Designing a minibinder against a bacterial DUF6389 family protein

Target sequence: MTRDEYIQHVEAVLGEHTESATSRLAAALIDVPPKVQKVEIQIFVDQDGEGFLDVRVELVGPDLFVLNRAIATYAELFRTRMTEEGLEPALPLMEPGGESFSVHDTLTDCAATWLSTVWVKTRRTAFHIPIVVVSHDGYGATTPFNLDHPA

Starting binder: SILREMGFSEKQIQKFNEQYDKISEKAREVVIEENPDLSPEELEKEIEEAKKEVFEMLLYNLKQRQ

Structure prediction before any mutation:
Amino acid sequence: MTRDEYIQHVEAVLGEHTESATSRLAAALIDVPPKVQKVEIQIFVDQDGEGFLDVRVELVGPDLFVLNRAIATYAELFRTRMTEEGLEPALPLMEPGGESFSVHDTLTDCAATWLSTVWVKTRRTAFHIPIVVVSHDGYGATTPFNLDHPA
Amino acid sequence: SILREMGFSEKQIQKFNEQYDKISEKAREVVIEENPDLSPEELEKEIEEAKKEVFEMLLYNLKQRQ
Repeated sequence: MTRDEYIQHVEAVLGEHTESATSRLAAALIDVPPKVQKVEIQIFVDQDGEGFLDVRVELVGPDLFVLNRAIATYAELFRTRMTEEGLEPALPLMEPGGESFSVHDTLTDCAATWLSTVWVKTRRTAFHIPIVVVSHDGYGATTPFNLDHPA
Repeated sequence: SILREMGFSEKQIQKFNEQYDKISEKAREVVIEENPDLSPEELEKEIEEAKKEVFEMLLYNLKQRQ
């Protein structure tokens, strides 16, 4: 599978989840306490580069456990699981180290671009808390990616 | 053109444009969907503002990686 073919498949799967992710992000951010210093949207990809992806919202500030318990119902924006039927949602499974391109970086960057489209749909009024897309393990050419940029 | 003047490589510019096309098209779709009662002129103005915001967001992030 070429890099471009991989991107097309990943974008198609993520695109089908845009409405769900938009609703969940909006719900997570409705009543963010004033003590929250930053919102992180964390991207987790598997260490072996097999194509697993988890994307979740984290509130950064004092009392992290209390803050994040309050949004736990909405925090997962996208999550793959291995089932008897295969990976669900069905992202392409990749051989560890068998590709001519970095699956970690490519998947991370696809997710960051997708989250920008989710943010466009989510944004209703001024949101004054920093919001950043981050790779948990430091992957991607475009992360950290600031969704709230200074004017 | 302006990205070249700022010192970005052809690869960086190509990636930027790919991201811009994808995100700005979504922004256009959202503006249209959310504003069914705007005149064509008002709608075009809102779309242009939304696309400008996308450009500025992408440019900010590109500069941060330099």

All structures and binding effects here are computed rather than measured, and they could be mistaken.

Round 1. The reference, our best design so far, begins as the starting binder. In its second helix, Lys15 pairs with target Asp109 and rests on Thr142, but lies near the similarly charged Arg3. Is K15H worth making? Result: Not for binding; no change is predicted. His15 keeps only Thr142, and binder Met57 loses target Leu147. Giving up an attraction and a repulsion together may even out.

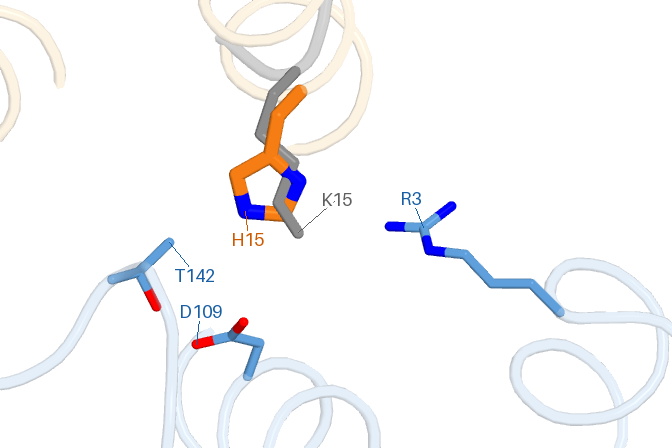
K15H beside target Arg3, Asp109 and Thr142, with the old side chain gray, the new one orange and target residues blue. In every panel, a dashed line is a polar contact in that particular model; the text counts only contacts that most of the models share.

Round 2. Binder Lys22 touches target Thr113 and forms a salt bridge with Glu11. Asn61, in the third helix, lies against target Phe145 and hydrogen-bonds to Asn146, backbone included. Does K22E/N61Q at least equal the reference? Result: No, it is predicted to fall far short, with no reliable binding arrangement. Glu22 could repel Glu11, and the longer Gln61 could misplace its hydrogen bonds, but we cannot separate the two effects.

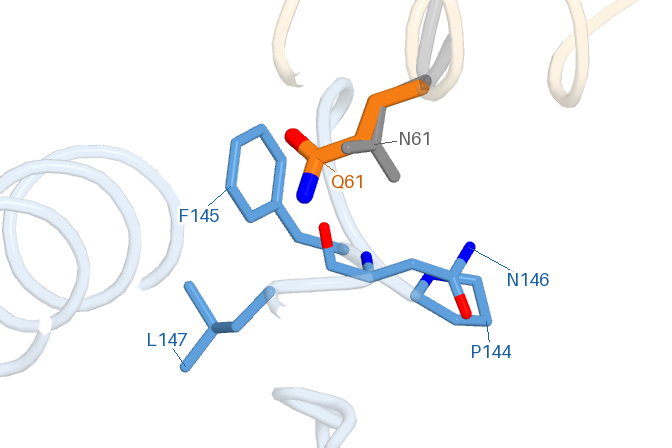
N61Q, overlaid on the earlier design's pose, with target Pro144, Phe145, Asn146 and Leu147.

Round 3. Return to binder Lys15, among target Arg3, Asp109 and Thr142. What should we expect of K15I? Result: Probably improved binding, so this becomes the reference. Ile15 only grazes target Ala141 and Thr142, while binder Glu18 gains a salt bridge with Arg3. Histidine also relieved the repulsion without a predicted gain, so the benefit may come from that new pairing.

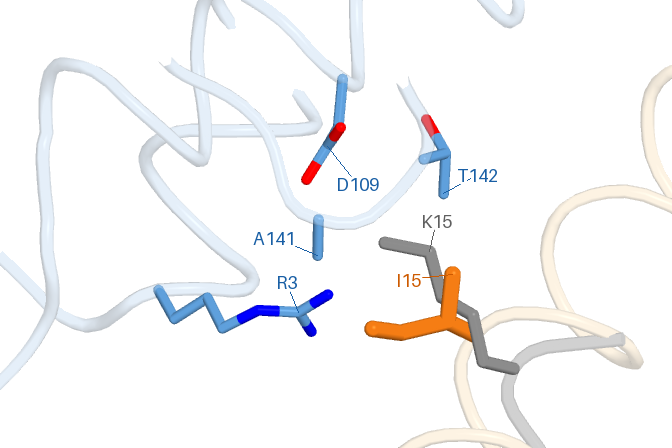
K15I with target Arg3, Asp109, Ala141 and Thr142.

Round 4. Binder Lys26 lies against Thr117 and Lys121 on a target helix. Does K26V bind worse than the reference? Result: No, it is predicted to bind better, and we keep it. Val26 retains both contacts, although binder Val30 loses target Val120. A compact, nonpolar side chain plausibly fills this spot without bringing a positive charge near Lys121.

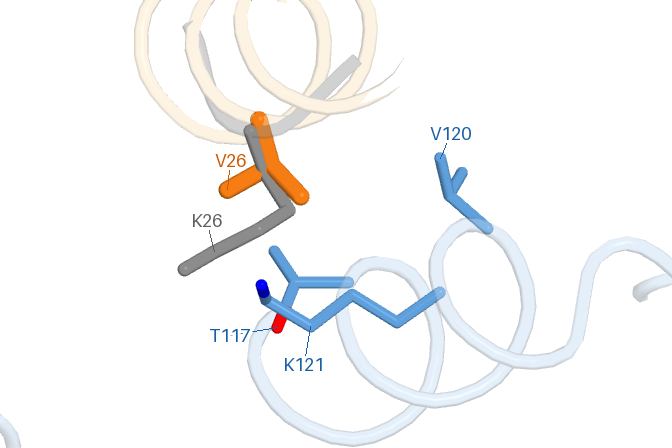
K26V with target Thr117, Val120 and Lys121.

Round 5. Binder Gln64, late in the third helix, just brushes target Asn146. Does Q64M help or hurt? Result: Neither, by prediction, so the reference stands. Met64 makes the same faint contact, probably too little for its greasier side chain to matter.

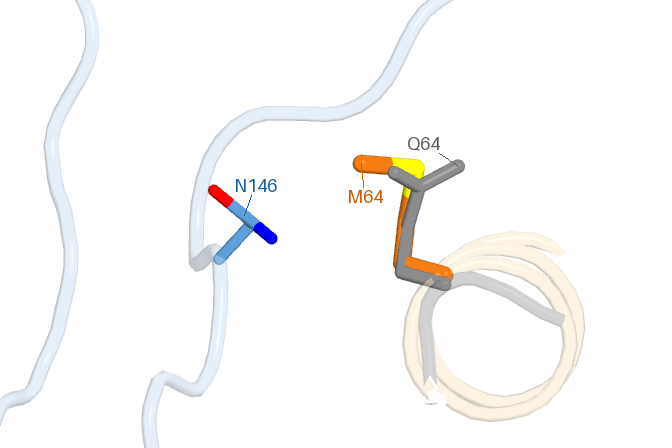
Q64M with target Asn146.

Round 6. Binder Glu56, in the same helix, only skims target His149. Is E56Q worth a try? Result: Not for binding, where no change is expected. Gln56 skims His149 too, suggesting that the negative charge contributes little here.

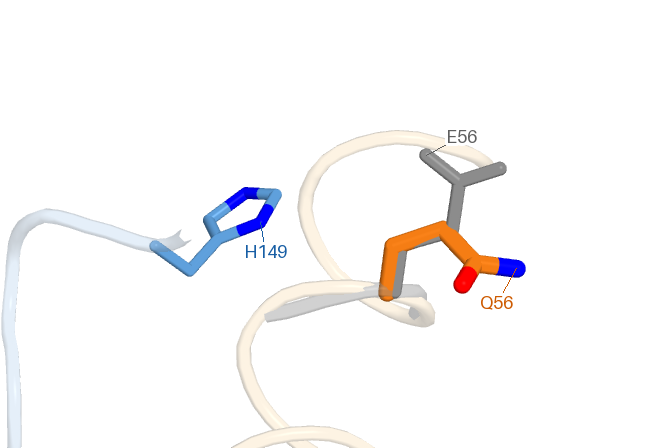
E56Q with target His149.

Round 7. Binder Met57 rests on target Phe145 and His149, while Arg65 touches Thr142 and hydrogen-bonds to its backbone. Does M57L/R65Q clear the bar set by the reference? Result: Yes, it is predicted to surpass it, and both swaps carry forward. Leu57 leaves Phe145 and settles against target Leu147, Asp148 and His149, while Gln65 barely reaches Ala141 and Thr142. Binder Gln19 now presses on target Thr113, and Val30 regains Val120. Leucine may fit this loop better, but neither swap is tested alone.

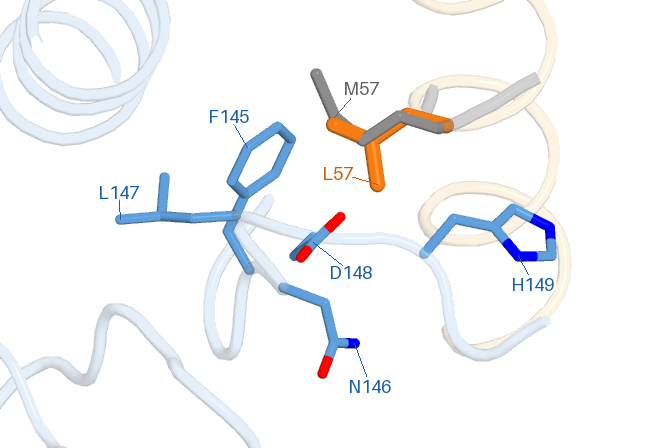
M57L with target Phe145, Asn146, Leu147, Asp148 and His149.

Round 8. The binder's new Gln65 sits at the fringe of target Ala141 and Thr142. What is the expected outcome of Q65I? Result: Probably unchanged binding, so glutamine stays. Ile65 leans on Thr142, as binder Gln19 now does too. Extra contact so near the binder's end apparently adds little.

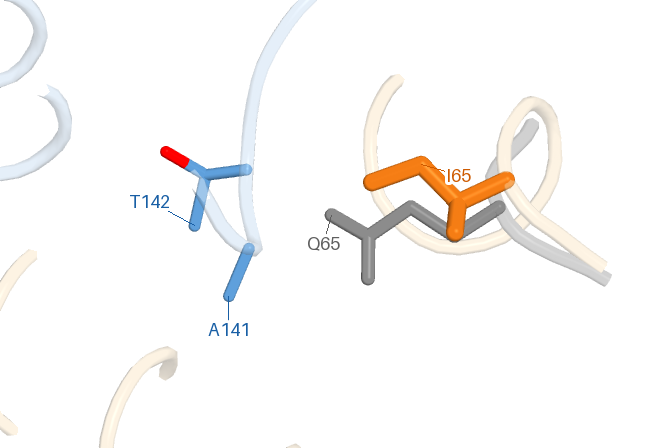
Q65I with target Ala141 and Thr142.

Round 9. Binder Gln19 touches and hydrogen-bonds to target Thr113, and Val26 now nestles against Thr117, Val120 and Lys121. Is Q19L/V26N a worse binder than the reference? Result: Yes, far worse in the prediction. Leu19 trades Thr113 for Thr142, and Asn26 exchanges its packing for a hydrogen bond to Thr117. Binder Ile23 and Val30 lose target Thr113 and Val120, respectively. Binder Glu33 and Glu53 gain salt bridges to target Lys121 and Arg123, though Glu33 also nears the target's Glu19. The close fit between the helices seems to suffer, and either swap could be responsible.

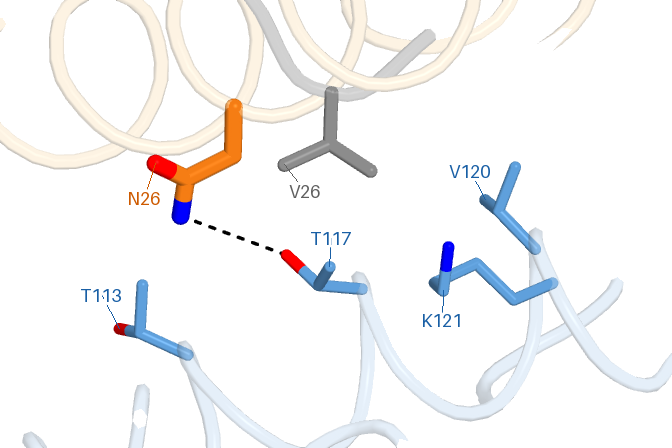
V26N with target Thr113, Thr117, Val120 and Lys121.

Round 10. Binder Lys22 still pairs with target Glu11 and touches Thr113, and Glu56 still skims His149. Does K22R/E56R help or hurt? Result: Neither is predicted, and we keep the reference. Arg22 preserves the salt bridge and packing, so either positive residue seems to serve. Arg56 remains marginal, which may explain why reversing its charge is tolerated.

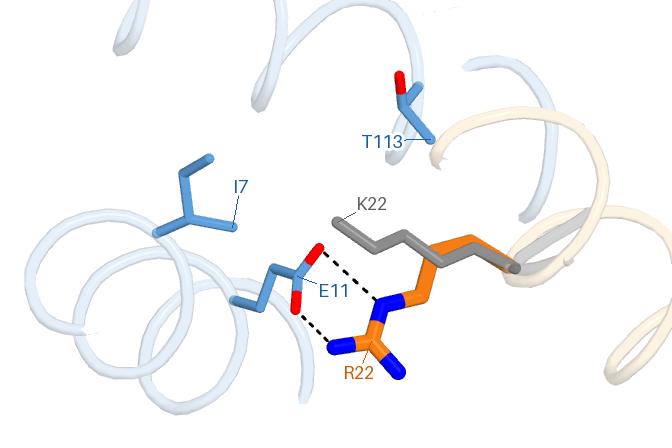
K22R with target Ile7, Glu11 and Thr113.

Round 11. Binder Tyr60 covers target Asn146, His149 and Pro150, a turn from Glu56 and its light touch on His149. Is E56V/Y60A worthwhile? Result: Not for binding; no change is expected. Val56 meets His149 more fully, Ala60 hardly reaches it, and binder Gln64 gains a hydrogen bond to Asn146. Either the ring contributes little or the new contacts make up for it.

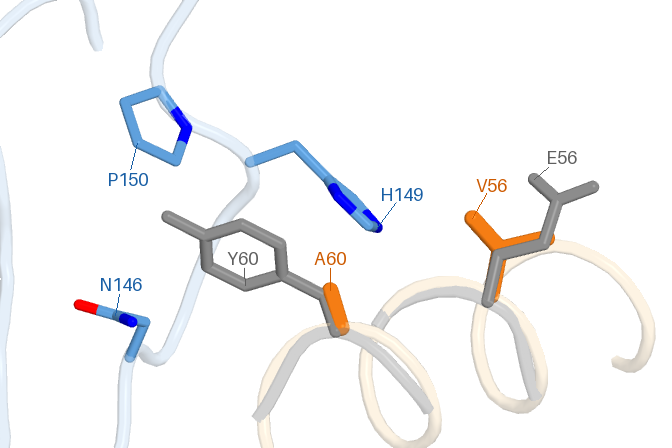
E56V/Y60A with target Asn146, His149 and Pro150.

Round 12. Binder Leu58, in the third helix, sits against target Phe145. Does L58Y at least match the reference? Result: No, it is predicted to fall short. Tyr58 keeps Phe145 and adds a hydrogen bond to target Ser116, while binder Ile23 gains Thr117. These contacts do not explain the decline; perhaps the larger, more polar side chain fits awkwardly.

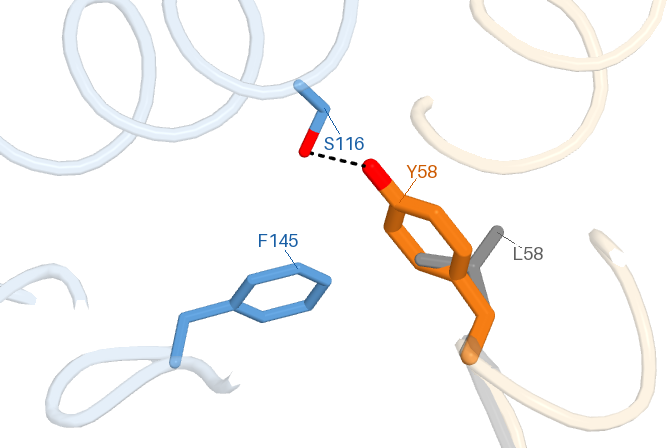
L58Y with target Ser116 and Phe145.

Round 13. Binder Asn61 still rests on target Phe145 and Asn146, hydrogen-bonding to the latter. What do we expect from N61L? Result: Probably much weaker binding, with no dependable placement on the target. Leucine is similar in size, but its side chain cannot hydrogen-bond. Together with round 2, where glutamine keeps the amide but extends it, this suggests the site needs both asparagine's polarity and its reach.

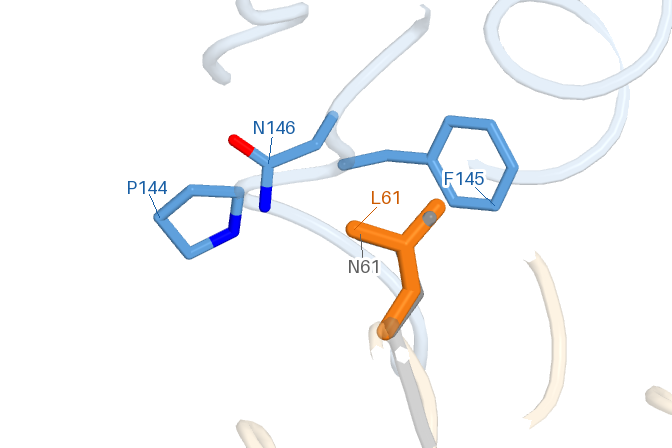
N61L, overlaid on the earlier design's pose, with target Pro144, Phe145 and Asn146.

Round 14. Binder Gln19 holds target Thr113 through packing and a hydrogen bond. Is Q19E worse than the reference? Result: Yes, weaker binding is predicted. Glu19 only grazes target Thr113, Thr142 and Phe145. Like Leu19 earlier, it loses the hydrogen bond, so a neutral amide, able to donate as well as accept, probably suits this spot.

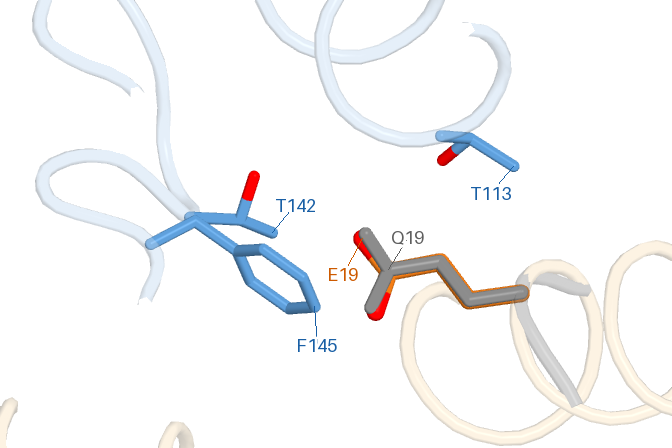
Q19E with target Thr113, Thr142 and Phe145.

Round 15. Binder Glu34, far along the second helix, lies against target Arg123 and forms a salt bridge with it. Does E34L help or hurt? Result: Neither, as modelled, so glutamate stays. Leu34 keeps the contact without the charge pairing. A salt bridge at this edge may be worth little when water competes for both partners.

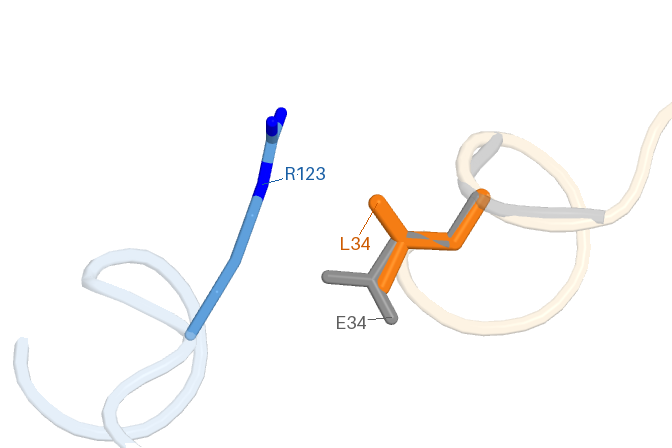
E34L with target Arg123.

Round 16. Consider binder Tyr60 again, spread over target Asn146, His149 and Pro150. Is Y60V worth making? Result: Not for binding; it is predicted to stay level. Val60 keeps only Pro150, and binder Gln64 again hydrogen-bonds to Asn146. That bond appears with both smaller residues and may compensate for the missing ring.

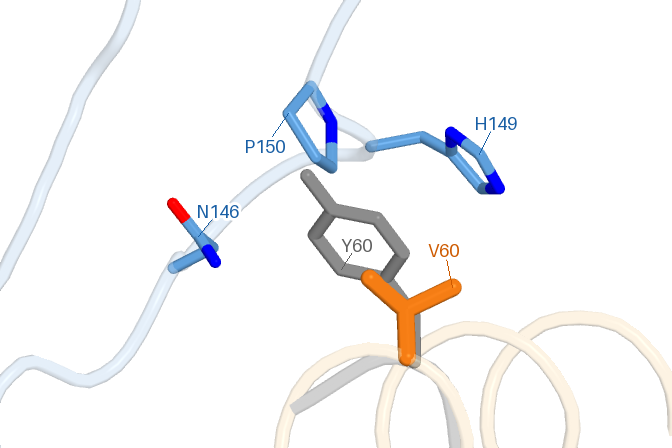
Y60V with target Asn146, His149 and Pro150.

The best design is the reference from round 7, carrying K15I/K26V/M57L/R65Q. It is predicted to bind far better than the starting binder, with a confidently modelled interface.

Final binder: SILREMGFSEKQIQIFNEQYDKISEVAREVVIEENPDLSPEELEKEIEEAKKEVFELLLYNLKQQQ

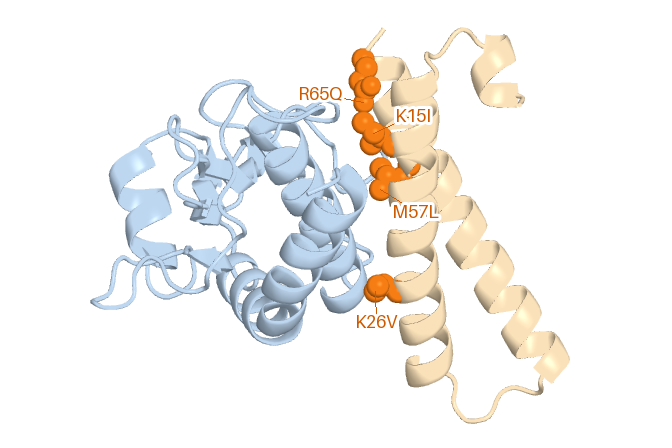
The final complex, with the target pale blue, the binder pale orange and side chains that differ from the start as orange spheres.

So what does this target want? Along its helix from Thr113 to Lys121, the predictions favor a neutral amide at binder position 19 and compact, nonpolar valine at 26, with Ile23 and Val30 packing alongside. Lysine or arginine at 22 pairs with target Glu11. Isoleucine is preferred at 15, where it accompanies a salt bridge from binder Glu18 to target Arg3.

Against the target loop from Phe145 to Pro150, the predictions favor Asn61 above all, for its hydrogen bonds to Asn146, along with Leu58 on Phe145. Leu57 also suits the loop, though its predicted gain is shared with Gln65. Binder positions 34, 56, 60, 64 and 65 tolerate the alternatives tried.

The predictions argue against leucine at 61, tyrosine at 58, glutamate at 19, and the pairs K22E/N61Q and Q19L/V26N. They favor preserving the hydrogen bonds at binder positions 19 and 61, and the close packing around them, over adding contacts at the edges.